Interviewer: The target is an SbsA Ig-like domain-containing protein from Myxococcia, possibly just one domain of it: MKNKAIALSLLSLLSLAPACGEVAIDNPAENLLKVIRVYPALASAEAQPDVLPVIVFSAEVECANGSTNANNTTILLRAGAADGSPVEIAVNHPTVKDAQGQDQVTREAVLLQPTQNLTRGQQYWIVIAKTLTGKLDGEPTRELGSEIQSWFQVEEN

The starting design is a 63-residue minibinder: MKGYEHADTLTEEDLEELEYYEDIKNLKPNEGFLAEYTDEDGNVYDDLYYRFDGKIERFRYKQ

The two are predicted to dock like this:
């Protein structure tokens, strides 16, 4: 009466051995998503009230042009602390000129556009969710993996 | 790592050597410029220039 249970256990072991171990060992450096620049810089205190923060990533990231906070839960601006009051923003990809004078959308960069001027002397926190993914050469990246927090202060005067 | 990297922050001397110096030096705050660069080995890069904090920064992607 015990022989069928033993046979099922052997099937489970067989299916796991070849796929799990070798794939995990051979996993090279993959398409990682990284934040490579945040503007304004961490701990800066010279930002103007009308500043538009910019984040540059190592890969393309998806955002809807003109999206509001309701459509963007992964890239946020908060007042006073990383868990502070949400600031109303629109999120866009910036456009740049190329050598031929053509407009190019830079999908690896994200522009944060507050709907109102920021408050003088106030600290603001840029918060990027650990779940954010990007696209590199047509292929999805891994998730960012850690929440990224950066802050700046708007000038007093 | 594959993808864009922060390549450098350019001095005025660095800027003066660039093919697109006039376009890049005249960038306004948060304004950007995109150009190709081909090195001596024939590698082609996308170079993205931005003016951040009053300085020109270059971000480079190997095609």
């Amino acid at each position: 009466m015990k022989n069928k249970a033993i046979a099922l256990s052997l099937l489970s072991l067989l299916s796991l051995a070849p796929a799990c171990g070798e794939v995990a060992i051979d996993n090279p450096a993959e398409n990682l998503l990284k934040v490579i620049r945040v503007y304004p810089a961490l701990a800066s205190a010279e930002a103007q009230p009308d500043v538009l923060p910019v984040i540059v990533f190592s890969a393309e990231v998806e955002c809807a042009n003109g999206s509001t906070n309701a459509n963007n839960t992964t890239i946020l601006l908060r007042a006073g602390a990383a868990d502070g009051s949400p600031v109303e923003i629109a999120v866009n990809h910036p456009t740049v000129k190329d050598a031929q004078g053509q407009d190019q959308v830079t999908r690896e960069a994200v522009l944060l556009q507050p709907t109102q001027n920021l408050t003088r002397g106030q600290q603001y926190w840029i918060v990027i969710a650990k779940t954010l993914t990007g696209k590199l050469d047509g292929e999805p990246t891994r998730e960012l993996g850690s929440e990224i927090q950066s802050w700046f202060q708007v000038e007093e005067n | 790592m594959k993808g864009y990297e922060h390549a450098d922050t350019l001095t005025e001397e660095d800027l003066e050597e660039l093919e697109y110096y006039e376009d890049i030096k005249n960038l306004k705050p948060n304004e950007g410029f995109l150009a190709e660069y081909t090195d001596e080995d024939g590698n082609v890069y996308d170079d993205l220039y931005y003016r951040f904090d009053g300085k020109i920064e270059r971000f480079r992607y190997k095609q």

How does it sit?

Designer: Binder Y50, F52 and F59 lie against target strands carrying R37, Y39, V54, V56 and V96. Binder L34 forms backbone hydrogen bonds with target K97 and A99, while binder D53 and E57 form salt bridges with target R37. All structures and binding changes here are computed, and none is confirmed by measurement.

Interviewer: What's the binder change K2M likely to do to binding?

Designer: Likely nothing. This loop lysine rests on target L136 and pairs with D137. Methionine loses the charge and only grazes L136, so that salt bridge seems dispensable.

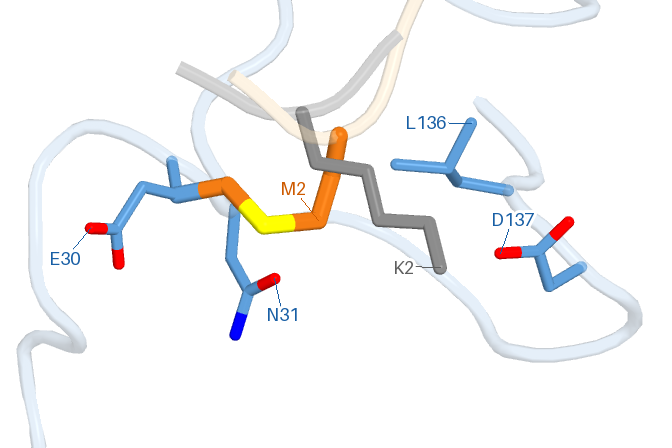
K2M near target L136 and D137, with the old side chain gray, the new one orange and target residues blue. Throughout, dashed lines are the polar contacts of just the one model drawn; the text goes by what most predictions agree on, which may be fewer bonds.

Interviewer: Is D53L expected to enhance or reduce affinity?

Designer: It's expected to reduce it greatly. The loop aspartate pairs with target R37 and lies against Y39. With leucine, no reliable binding arrangement emerges. A greasy side chain may suit this charged spot poorly, but there are no contacts to confirm that.

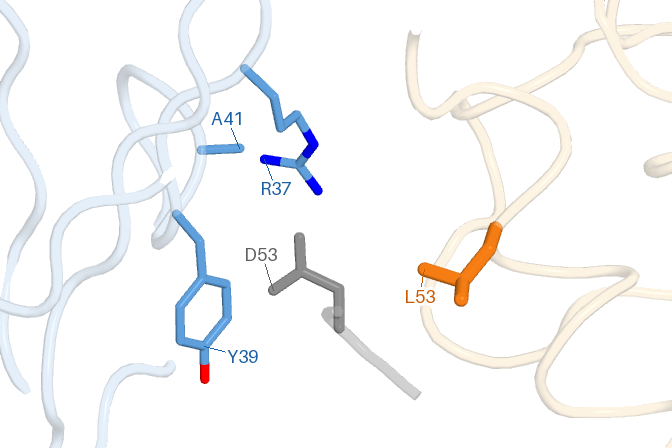
D53L laid onto the earlier design's pose, beside target R37, Y39 and A41.

Interviewer: Is predicted binding gained or reduced with G54D?

Designer: Neither. Both glycine and aspartate lack lasting target contact in this loop. Binder D53 loses its salt bridge here, which suggests that losing the bridge alone doesn't explain D53L.

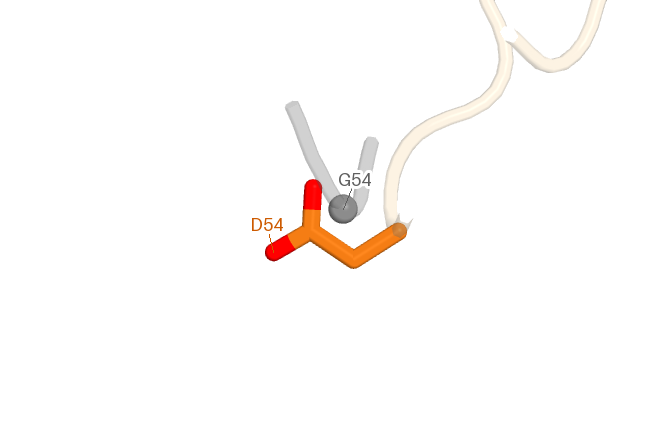
G54D, with no target residue close enough to draw.

Interviewer: I only have budget for variants predicted to improve binding. Does F33N qualify?

Designer: It doesn't; predicted binding is flat. In the second strand, phenylalanine covers target K97, D98 and A99, whereas asparagine just brushes V96 and K97. Binder L34 loses contacts, but binder G32 gains backbone hydrogen bonds to target T95 and K97, perhaps compensating.

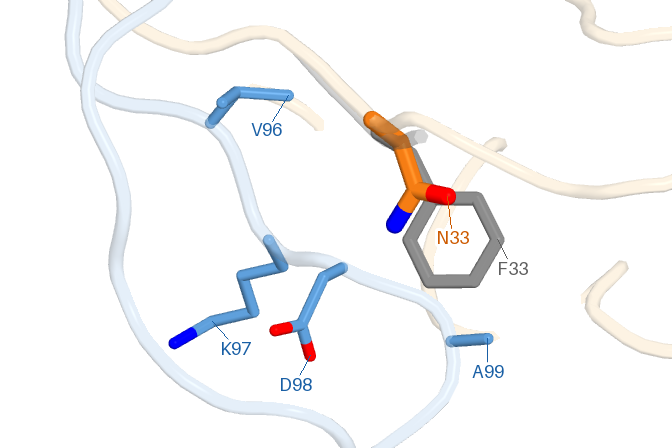
F33N beside target V96, K97, D98 and A99.

Interviewer: In what direction, if any, would Y50F move binding?

Designer: Upward, in the prediction, so it becomes the running best. This third-strand tyrosine touches target V96 and hydrogen-bonds to T106. Phenylalanine gives up that bond and nestles among target V56, P94, V96 and A109. Removing the hydroxyl probably lets the ring settle into this nonpolar patch.

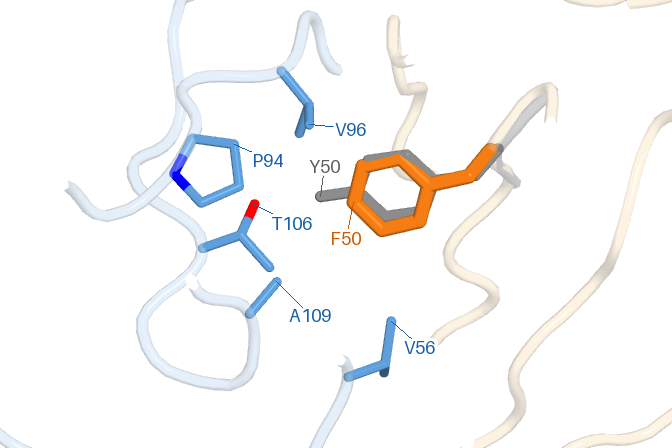
Y50F among target V56, P94, V96, T106 and A109.

Interviewer: What's G3Y likely to do on top of that?

Designer: Likely enhance binding, and it joins Y50F in the running best. Glycine in the first strand hardly reaches target S58 and L136. Tyrosine lies against target E30 and L136, plausibly covering unused surface. Neighbors adjust too: binder K2 pairs with target E108, and binder Y61 trades its hydrogen bond to target D137 for one to the backbone of target F57.

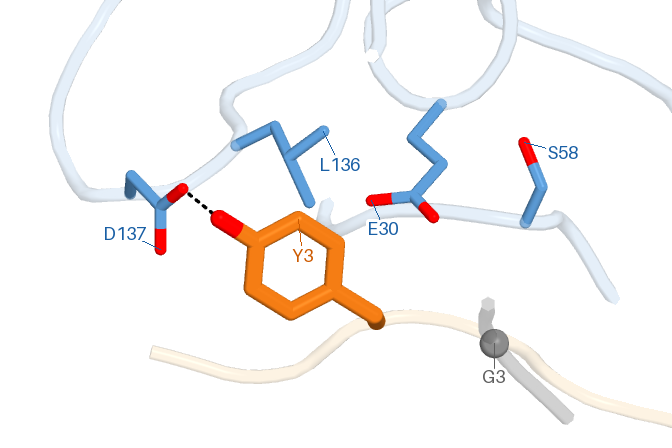
G3Y near target E30, S58, L136 and D137.

Interviewer: Is F33P expected to enhance or reduce affinity?

Designer: Neither is expected. Proline touches target V96 instead of K97 through A99, and the binder shifts. Binder Y3 leaves target L136, while binder G32 and L34 find target T106, so gains may offset losses.

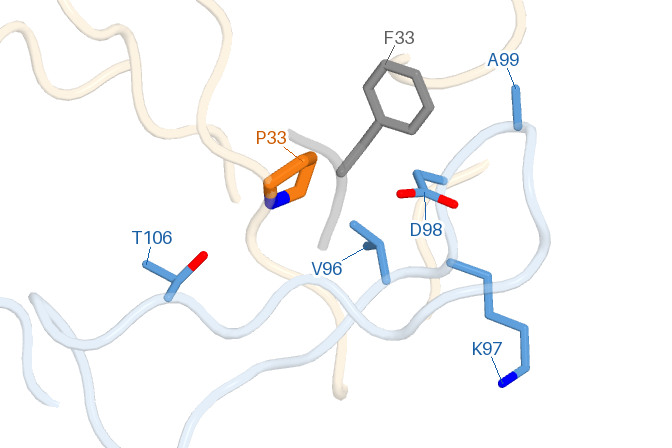
F33P near target V96 through A99 and T106.

Interviewer: Is predicted binding gained or reduced with E57A?

Designer: It's unchanged. The fourth-strand glutamate lies along target R37 and pairs with its charge; alanine scarcely reaches it. Binder D53 still pairs with that arginine, so a second acid may add little.

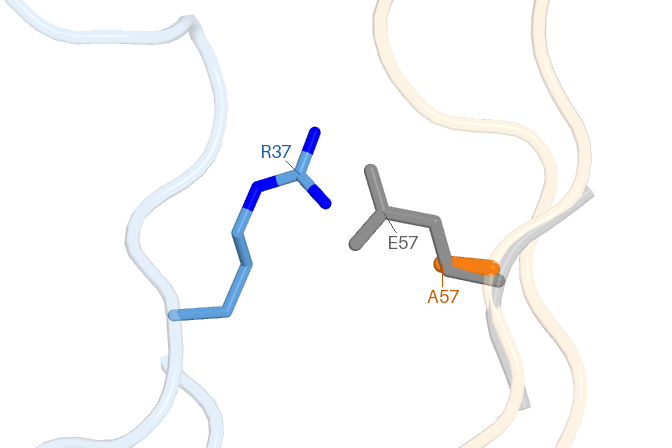
E57A beside target R37.

Interviewer: Does E57M qualify for my budget?

Designer: No, predicted binding stays level. Methionine keeps the contact with target R37 without the salt bridge. A long nonpolar chain apparently serves as well as the acid.

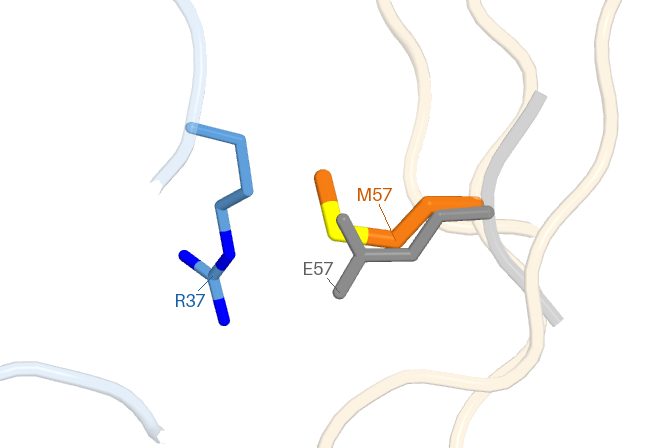
E57M beside target R37.

Interviewer: Which way, if any, would Y20F move binding?

Designer: It's predicted to stay put. Either ring in this loop rests on target A99, so the hydroxyl appears unimportant.

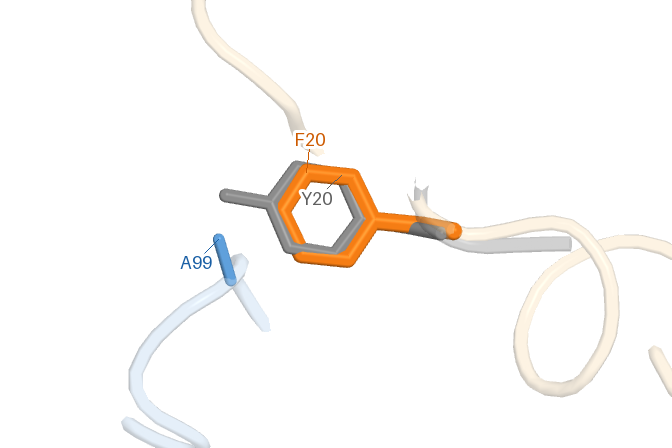
Y20F beside target A99.

Interviewer: What's Y4T likely to do?

Designer: Likely nothing. The first-strand tyrosine contacts target I36 and S58, while the smaller threonine makes no lasting contact. The nearby binder residues rearrange, with E5 gaining a salt bridge to target K34, which may cushion the loss.

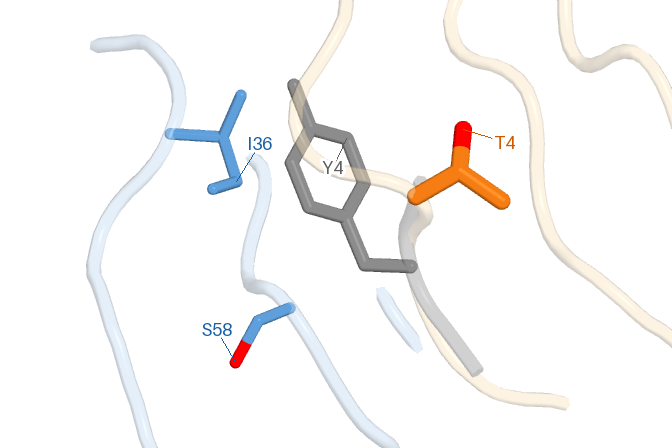
Y4T near target I36 and S58.

Interviewer: Is E57I expected to enhance or reduce affinity?

Designer: Neither. Isoleucine still leans on target R37, but the salt bridges from binder positions 57 and 53 both disappear. Binder F50 regains contact with target V96, though the contacts don't clearly explain why losing both bridges costs so little.

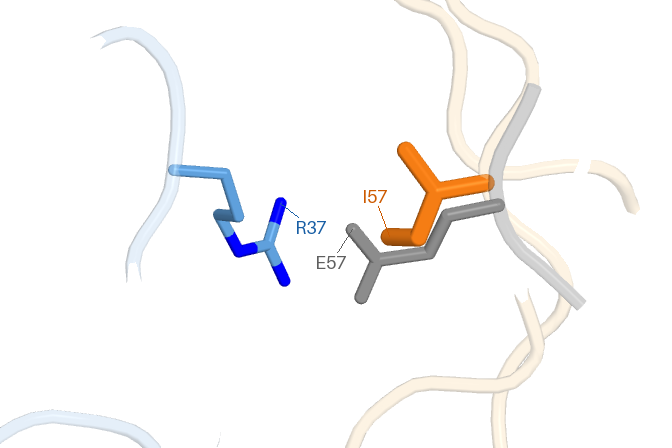
E57I beside target R37.

Interviewer: Is predicted binding gained or reduced with K2R?

Designer: Neither. Arginine keeps the positive charge and makes the same salt bridge to target E108 that lysine makes in the running best.

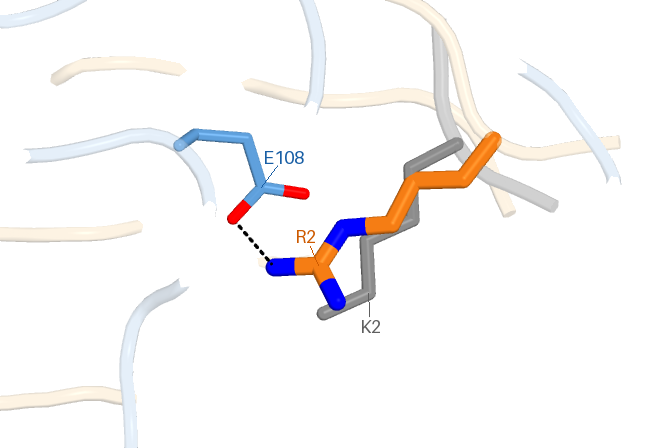
K2R beside target E108.

Interviewer: Would F52Y earn a place in my budget?

Designer: No, predicted binding goes down. This third-strand phenylalanine sits among target R37, Y39, V54 and V56. Tyrosine touches only Y39 and P40, and neighboring binder D53 loses its hold on target R37 and Y39. The hydroxyl probably fits poorly by the valines, displacing the ring.

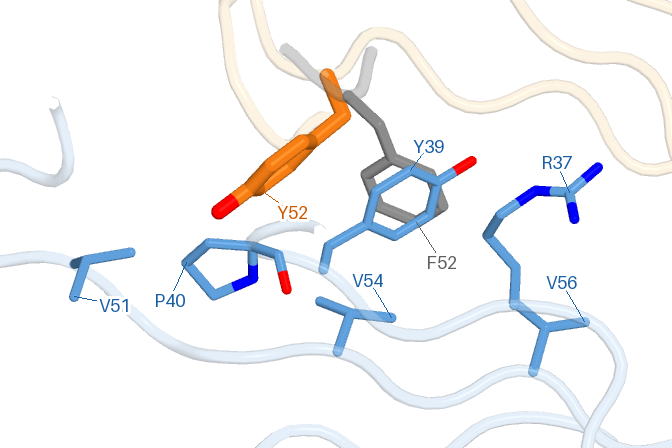
F52Y near target R37, Y39, P40, V54 and V56.

Interviewer: In what direction would L34K move binding?

Designer: No direction is predicted. Lysine loses leucine's contacts with target D98 and Q104 but keeps the second strand's backbone hydrogen bonds to target K97 and A99. Those bonds don't require a particular side chain, which may explain the tolerance.

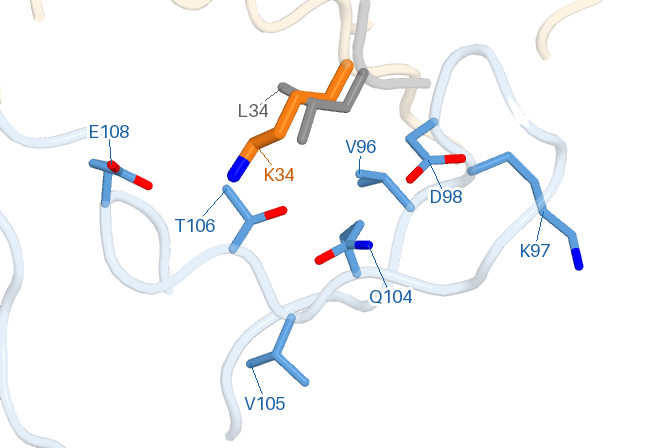
L34K near target K97, D98 and Q104.

Interviewer: What's F52M likely to do?

Designer: Likely nothing. Methionine keeps phenylalanine's contacts with target R37, Y39 and V54, though not V56. Taken with F52Y, that suggests nonpolar bulk matters more here than an aromatic ring.

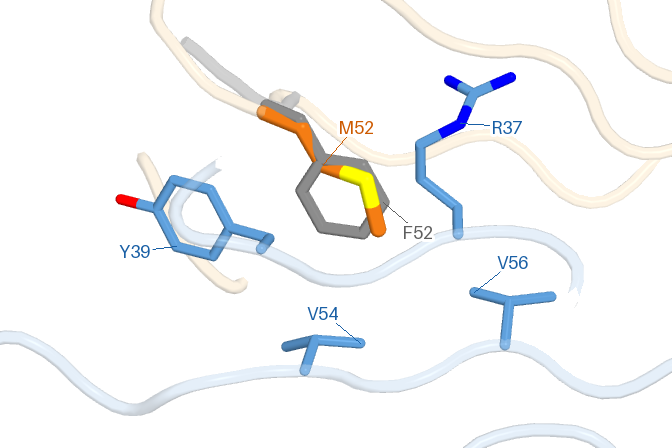
F52M among target R37, Y39, V54 and V56.

Interviewer: Is F50Q expected to enhance or reduce affinity?

Designer: It's expected to reduce it. Phenylalanine fits against target V56, P94 and A109, whereas glutamine only skims target V54 and V56. As with tyrosine, a polar tip seems less suited to this patch.

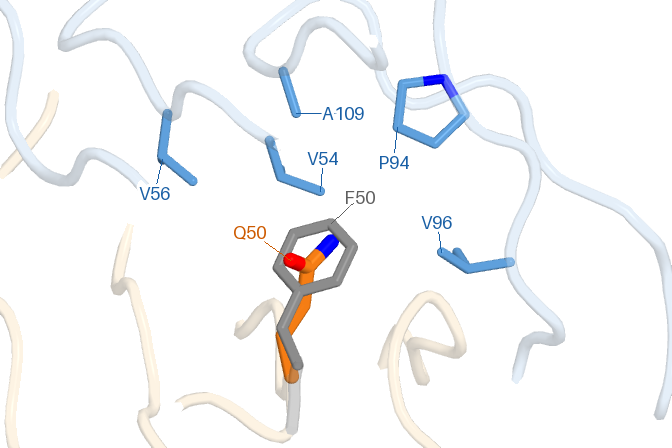
F50Q near target V54, V56, P94, V96 and A109.

Interviewer: Which design is best overall?

Designer: The one carrying Y50F and G3Y. It has a confidently modelled interface and is predicted to bind far better than the start: MKYYEHADTLTEEDLEELEYYEDIKNLKPNEGFLAEYTDEDGNVYDDLYFRFDGKIERFRYKQ

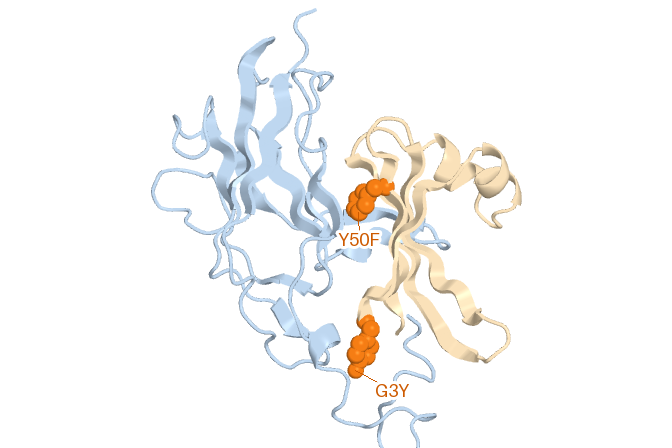
The final complex, target pale blue and binder pale orange, with the side chains that differ from the start as orange spheres.

Interviewer: So what does this target want from a binder?

Designer: The predictions favor a nonpolar center: phenylalanine at binder position 50 against target V56, P94 and A109, and phenylalanine or methionine at 52 against target R37, Y39 and V54. They also favor tyrosine over glycine at binder position 3, reaching target E30 and L136, and keeping aspartate at 53, although its salt bridge alone doesn't explain why.

Binder F59 and the backbone bonds at 34 also support the modelled interface, though F59 is never varied. Binder positions 2, 4, 20, 33, 34, 54 and 57 tolerate the side chains tried, without gain. What the predictions disfavor is tyrosine or glutamine at 50, tyrosine at 52 and, most strongly, leucine at 53.